# Designing a minibinder for ribosomal protein eS6

The surface this binder covers runs across several strands of the target and the loops beside them, mixing nonpolar, polar and charged side chains. The target is small ribosomal subunit protein eS6 from Haloplanus, or possibly one domain of it.

Target sequence: MADFKVVVSDPDTGRTEQFEVDGQDANRFLGRELGAEVDGGAVGLDGTTLELTGGSDDAGRPLRADVAGPSLKEVLLEGGVGFDPSRDGERKRVTVRGREISEAVAQINAKVVDGDAGFGADEADDEADADDE

Starting binder, 87 residues: DRLFRLMLYRFAKREVDRRFESDVELEGITVDIFDLKKTIVAFMTIEATDDGIDYYVNLEITYDKKKKEFELIEMKVFKDKGLGDDN

Modelled complex:
């Protein structure tokens, strides 16, 4: 039985919320791939559309959109984004999981691409930050 | 932004070293970044090596654009045993 932590970021409010998804709601993610859109009703955000952007499996291995299927694969990654600059251009062998969501996945990262998620609809919009000027 | 990514790496490295209480080698980094109105949220997945043992480390990090400060939201550490693969 699939059980996911789905982390949804809402670009309009700048907020992120976590959802624990299991049972029938989790089944809505199985077989979907990174880059796909999923109805936000799967996490209780009716009226929204989410884009799956990333995730990790139950042993902490990252999902990659450029690797097909749900299975593990060793890939060569070059240094770069968030990588030690002294290793720029260096390749490292890394085990990753393919882009297809399966029961092996533990966390799914998503963002709201359509609709109003209602995150912080009741929160103070911004602190007035007068000392920023 | 290349500078932001370098700063993110340094923050993550510091936090991982603190967690392991040693100078940990970070390998194979994958980052999923959400550039939001007031914050940047980064989900990092890292293959880390300490004393010859491989780990997978998952980080959730936020960056406050106004204060220009990083915050570690969550760190999960998994020892890489090779067991439990779906192969």
């Amino acid at each position: 039985m699939a059980d996911f932590k789905v982390v949804v970021s809402d670009p309009d409010t700048g907020r992120t919320e976590q959802f624990e998804v299991d049972g029938q709601d989790a089944n809505r993610f199985l077989g979907r791939e990174l880059g796909a859109e999923v109805d936000g009703g799967a996490v209780g955000l009716d009226g929204t559309t989410l884009e799956l952007t990333g995730g990790s499996d139950d042993a902490g291995r990252p999902l990659r959109a450029d690797v097909a299927g749900p299975s593990l694969k060793e890939v060569l990654l070059e240094g770069g984004v968030g990588f030690d600059p002294s290793r720029d251009g260096e390749r490292k062998r890394v085990t990753v999981r393919g882009r297809e969501i399966s029961e092996a996945v533990a966390q799914i990262n998503a963002k709201v691409v359509d609709g109003d998620a209602g995150f912080g609809a009741d929160e103070a919009d911004d602190e007035a930050d007068a000392d920023d000027e | 932004d290349r500078l932001f990514r370098l700063m993110l790496y340094r923050f993550a490295k510091r936090e991982v070293d603190r967690r392991f209480e040693s100078d940990v080698e970070l390998e194979g980094i994958t980052v999923d970044i959400f550039d939001l109105k007031k914050t940047i949220v980064a989900f990092m997945t890292i293959e880390a090596t300490d004393d010859g043992i491989d780990y997978y480390v998952n980080l959730e990090i936020t960056y406050d654009k106004k204060k220009k400060e990083f915050e570690l939201i969550e760190m999960k550490v998994f020892k890489d045993k090779g067991l439990g693969d779906d192969n």

All structures and binding changes here are a model's predictions, not experimental observations. Each variant is made from the best design so far, the incumbent, and compared with it. Substitutions are always in the binder.

## Strands 1, 2 and 4

Binder I29, in strand 1, rests on target F83, while T39, in strand 2, hydrogen-bonds to the backbone of target G14. What do I29V and T39P together do to the strength of the complex?

They are predicted to strengthen it, and this variant becomes the incumbent. The binder shifts: V29 meets target P62 and makes a backbone hydrogen bond to target R64, P39 lies against target G14, and the first helix loses its contacts with target P85 and D88. The smaller valine may let the strand settle closer, though either substitution could be responsible.

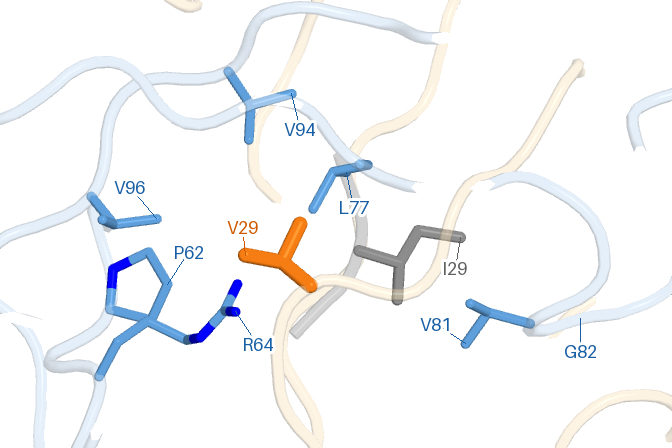
I29V near target P62, R64 and L77, with the old side chain in gray, the new one in orange and target residues in blue. Here and below, any dashes link polar atoms that lie close in one sampled model; the text goes by what most predictions agree on, which may be fewer bonds.

Binder F43, in strand 2, lies against target V7 and N109. Could you tell me whether F43K improves affinity?

No, predicted affinity drops sharply, and the model finds no reliable binding arrangement. Lysine probably cannot replace the ring's broad nonpolar face, and burying its charge would be costly.

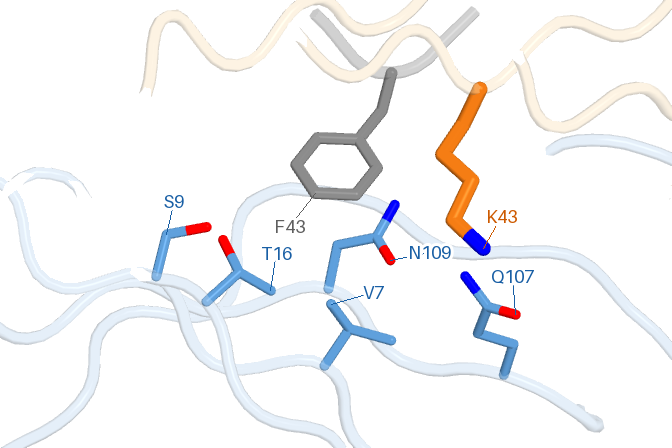
F43K with target V7 and N109.

Binder E25, in strand 1, has no stable contact in the incumbent, and E74, in strand 4, forms a salt bridge with target K5. If E25D and E74D were the only differences, would binding remain the same?

No, it is predicted to decrease. D74 keeps the salt bridge and D25 still has no partner, while a shift brings binder V29 onto target G82 and F83. These contacts do not explain the loss.

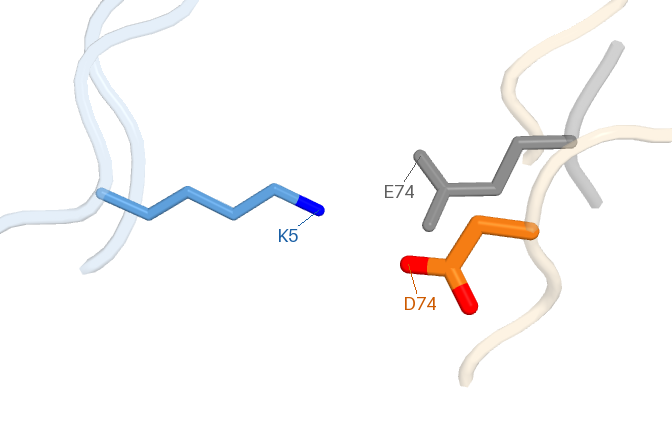
E74D beside target K5.

## Around the target's loops

Binder L26, in strand 1, touches target F83, and binder L83, in a loop, lies on target L72, E74 and T95. Would L26R with L83K likely compromise the binder's hold?

Yes, the model expects a weaker hold. Neither new side chain finds a lasting partner. As the binder moves, its E60 gains a hydrogen bond to target T16, but its L36 leaves target S9 and G14, and its N58 loses a bond to target G60. Charged residues seem poor replacements for this nonpolar packing.

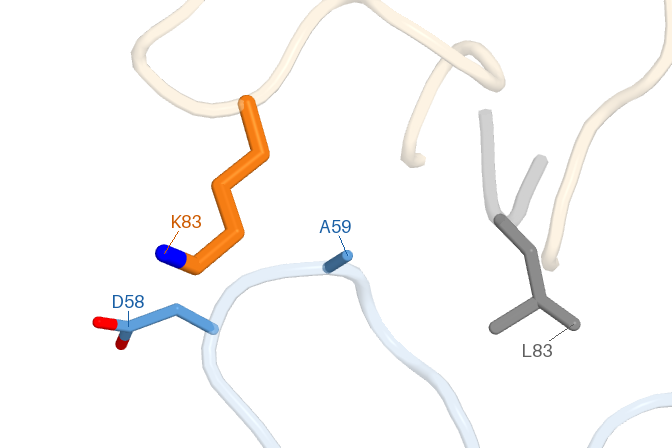
L83K near target D58 and A59, with the old binder laid onto the new pose.

Binder Y9, in the first helix, covers target V81, G82 and F83, while the binder's own G82, in a loop, only grazes target R61 and T95. What is the expected affinity change for Y9R with G82H?

A decrease. R9 still reaches target F83 and hydrogen-bonds to the backbone of target G80, but H82 makes no consistent contact. A flat ring may cover this loop better than arginine, although losing the flexible glycine could also matter.

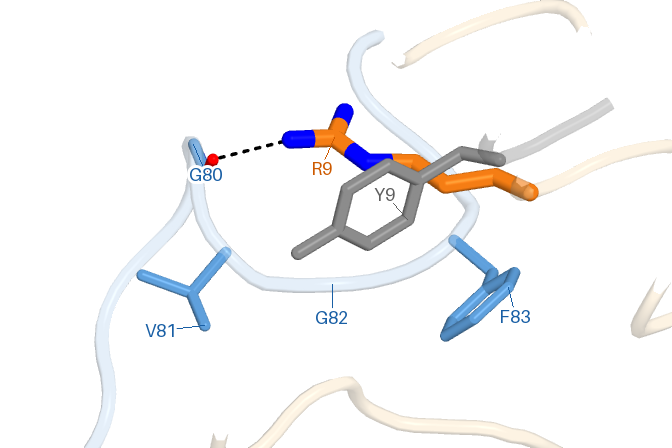
Y9R with target G80, V81, G82 and F83.

Binder F78, in strand 4, sits over target D58, A59 and G60. What does F78E do to the strength of the complex?

It is predicted to weaken it greatly, leaving no trustworthy pose. Alanine and glycine offer an exposed stretch of backbone on which a ring can lie. Glutamate likely forfeits that packing and may be repelled by target D58.

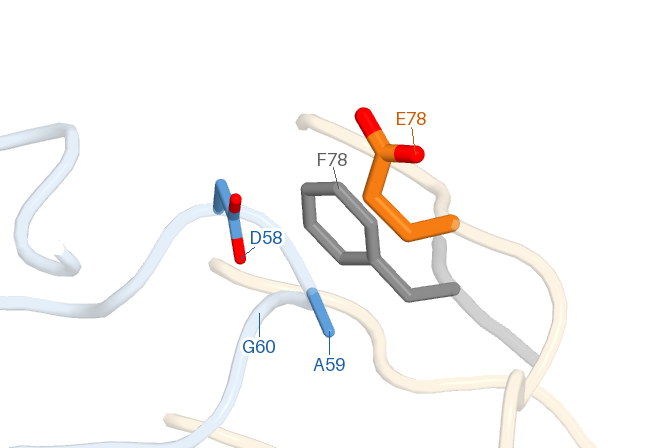
F78E with target D58, A59 and G60.

Consider again binder L26, on target F83, and binder L83, on target L72, E74 and T95. Do L26V and L83Y improve affinity?

No, computed affinity drops. V26 loses steady contact and Y83 only brushes target E74, while the binder shifts to put V29 on target F83. Neither replacement is charged, so shape probably matters too: valine may be too short, or tyrosine too bulky.

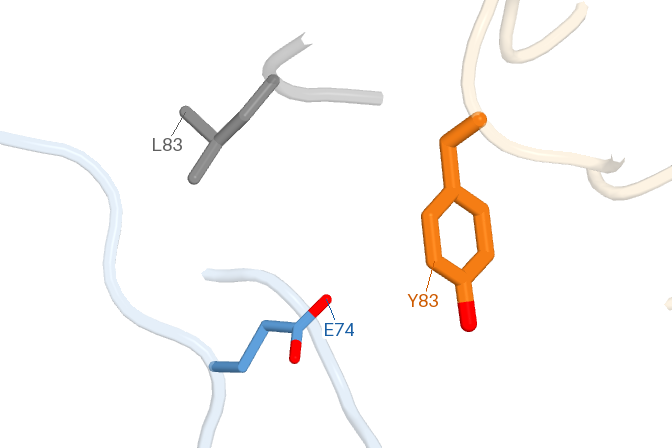
L83Y near target E74, with the old binder laid onto the new pose.

Binder V29 touches target P62 and bonds through its backbone to target R64. If V29Y were the only difference from the incumbent, would binding remain the same?

No, the prediction is a decrease. The binder shifts, and Y29 lies on target G80 with neither of valine's contacts. The ring is probably too large to let the strand sit as before.

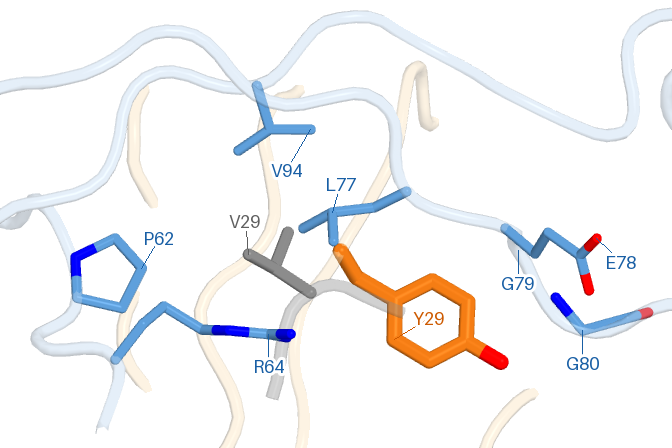
V29Y among target P62, R64, L77 and G80.

## Along strands 1 and 3

Binder F34, in strand 1, leans on target T53 and K111. Would F34D likely compromise the hold on the target?

Yes, in the model it does. D34 scarcely reaches target S9 and K111, and the shifted binder loses the contacts of L36 with target S9 and G14. An acid might seem a natural partner for lysine, but aspartate appears too short to fill the ring's place.

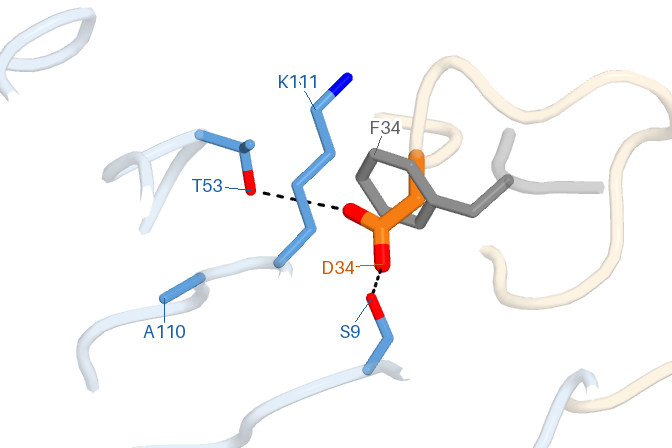
F34D with target S9, T53 and K111.

Binder E27, in strand 1, skims target E78, G79 and V81. Binder Y56, in strand 3, covers target G60, R61 and P62 and hydrogen-bonds to the backbone of target T95. What is the expected affinity change for E27N with Y56N?

A decrease. N27 touches target K92, while N56 keeps target G60 and R61 and bonds to the backbone of target A59, but misses P62. In the altered pose, binder D32 gains hydrogen bonds to target T53 and G54, and binder K76 loses one to target Q107. The added polar contacts may not repay the loss of the ring.

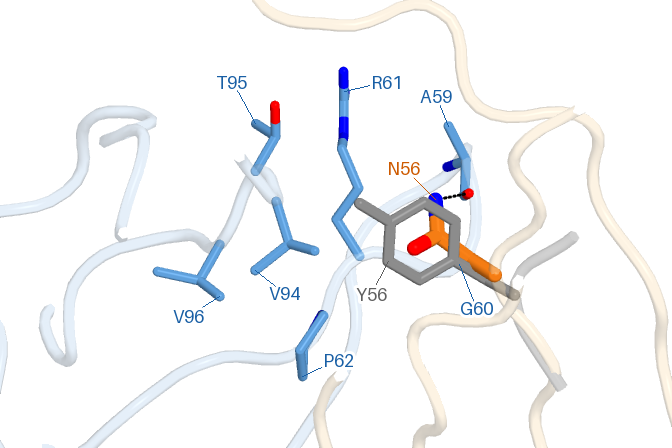
Y56N with target A59, G60, R61, P62 and T95.

The incumbent still has E27 just reaching target E78, G79 and V81, and Y56 on target G60 to P62 with its bond to T95. What do E27D and Y56F do to the strength of the complex?

They strengthen it greatly in the prediction, giving a new incumbent. D27 forms salt bridges with target R87 and K92 and a hydrogen bond to the backbone of target G80. F56 keeps the ring's packing and adds target V94, though the bond to T95 is gone. Binder E25 also pairs with target R87, and binder V29 reaches target L77. A well-placed charge and a more nonpolar ring could both help, and their shares cannot be separated.

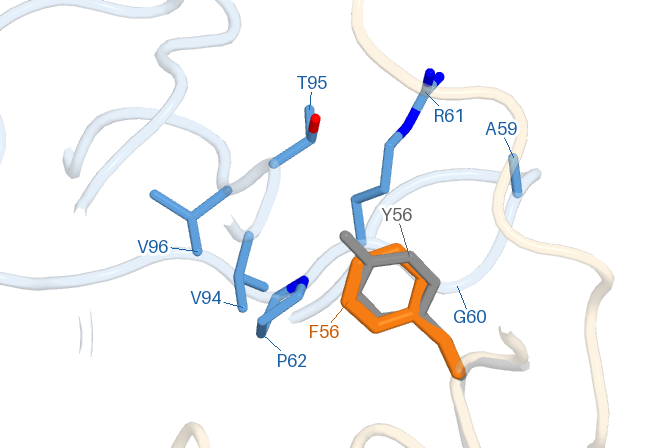
Y56F with target G60, R61, P62 and V94.

Binder L26 now touches target F83 and makes a backbone hydrogen bond to target R87. Can you tell me whether L26T improves affinity?

No, modelled affinity drops. T26 has no stable contact. Binder F34 gains target S9, but binder K13 leaves target F83, and binder D27 and V29 lose their bonds to target G80 and R64. This substitution is made alone, so it suggests that leucine's nonpolar reach helps seat the surrounding strand.

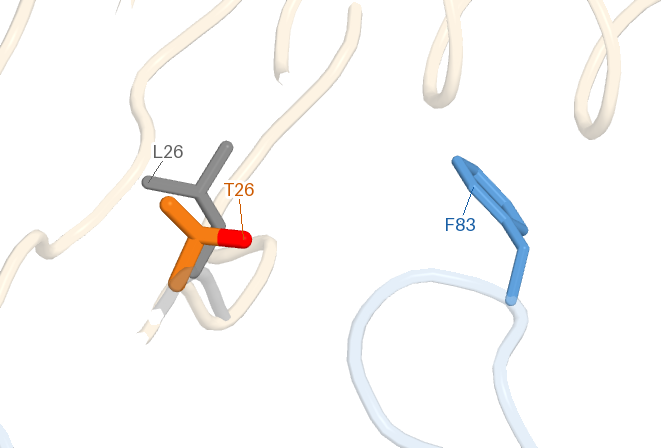
L26T beside target F83.

Binder D27 pairs with target R87 and K92 and bonds to the backbone of target G80. If D27R were the only difference, would binding remain the same?

No, it is expected to decrease. R27 lies along target L77, E78 and G79, but puts its positive charge close to target K92. Binder E25 and L26 also lose their bonds to target R87. Extra packing apparently cannot offset reversing the charge at this basic patch.

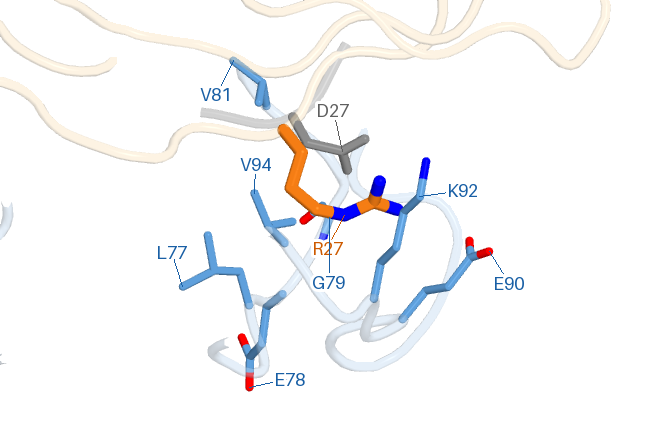
D27R with target L77, E78, G79 and K92.

Binder E60, in strand 3, makes only glancing contact with target V7 and T16. Would E60Y likely compromise the hold?

Unlikely; the predicted hold stays about the same, and the incumbent is kept. Y60 just brushes target T16 and Q18, while binder D32 and F34 gain contact with target T53 and S9, respectively. The position seems too peripheral for a ring to add much.

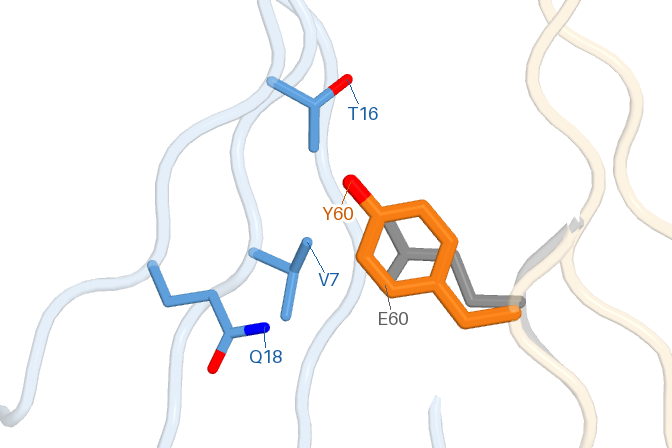
E60Y near target V7, T16 and Q18.

## The first helix and strand 1

Binder Y9 rests on target G82 and F83, and binder L26 touches the same F83 while bonding to target R87. What is the expected affinity change for Y9K with L26K?

A large decrease, with no dependable arrangement of the complex. Both substitutions put charge where nonpolar groups cover target F83, which probably undoes that cluster, though neither can be blamed alone.

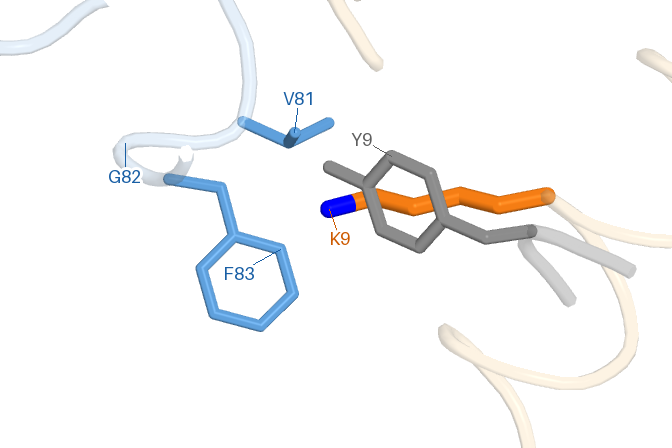
Y9K with target V81, G82 and F83.

Binder F34 still lies against target T53 and K111. What does F34H do to the strength of the complex?

It is predicted to strengthen it, and the variant becomes the incumbent. H34 keeps both contacts, adds target S9, and hydrogen-bonds to S9 and T53. Binder D32 also bonds to target T53, although binder E47 stops packing against target K92. Histidine seems to supply both the ring that aspartate lacks and the polar atoms that phenylalanine cannot offer these hydroxyl groups.

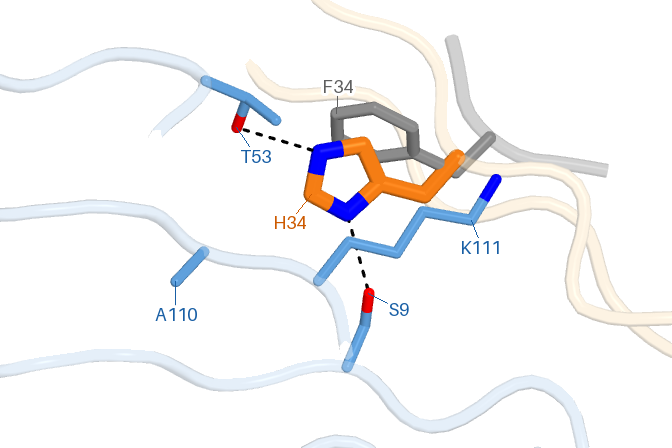
F34H with target S9, T53 and K111.

Binder V29 nestles among target P62, L77 and V94, its backbone bonded to target R64, and binder D86, in a loop, grazes target L72. Do V29I and D86N improve affinity?

No, predicted affinity drops. I29 turns to target F83, as in the starting design, and N86 has no steady partner. Binder T30 and N58 gain hydrogen bonds, but binder K13 and L26 lose target F83 and binder Y9 loses target G82. As with tyrosine, a side chain larger than valine may not fit here, though D86N could contribute.

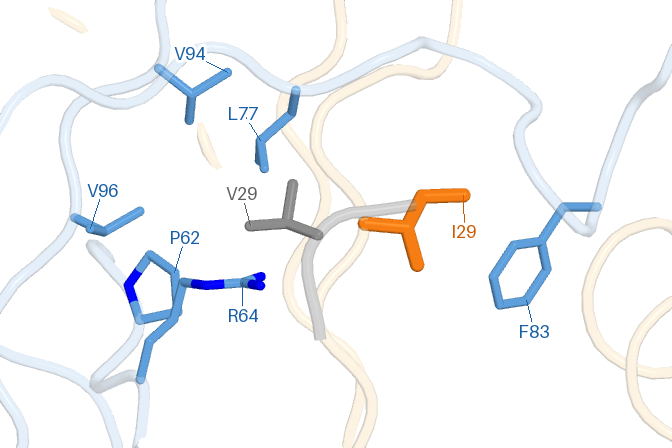
V29I among target P62, L77, F83 and V94.

## The interface as a whole

The best design carries E27D, I29V, F34H, T39P and Y56F. It is predicted to bind far better than the starting design, and the model is confident of its interface.

Final sequence: DRLFRLMLYRFAKREVDRRFESDVELDGVTVDIHDLKKPIVAFMTIEATDDGIDYFVNLEITYDKKKKEFELIEMKVFKDKGLGDDN

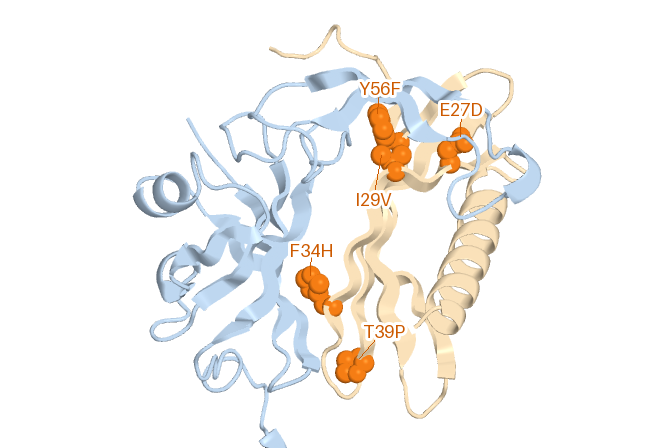
The final complex, with the target in pale blue, the binder in pale orange and side chains that differ from the start as orange spheres.

The predictions favor aromatic rings at binder F43, over target V7 and N109, and F78, over target A59 and G60. A single charged replacement at either is especially damaging. Binder L26 suits target F83, and variants that replace it all fare worse. Paired substitutions give less direct support for Y9 on the same loop, F56 over target G60 to P62, and binder L83 near target L72.

Position 29 appears to want a compact valine among target P62, L77 and V94. Position 27 favors an acid, best seen with aspartate, facing target R87 and K92. Position 34 favors histidine, a ring that can hydrogen-bond to target S9 and T53. Proline at 39 is carried along without a test of its own, and position 60 seems tolerant.

The predictions argue against putting charges in place of nonpolar packing, placing a positive residue at 27, adding bulk at 29, or shortening the side chains at 26 and 34.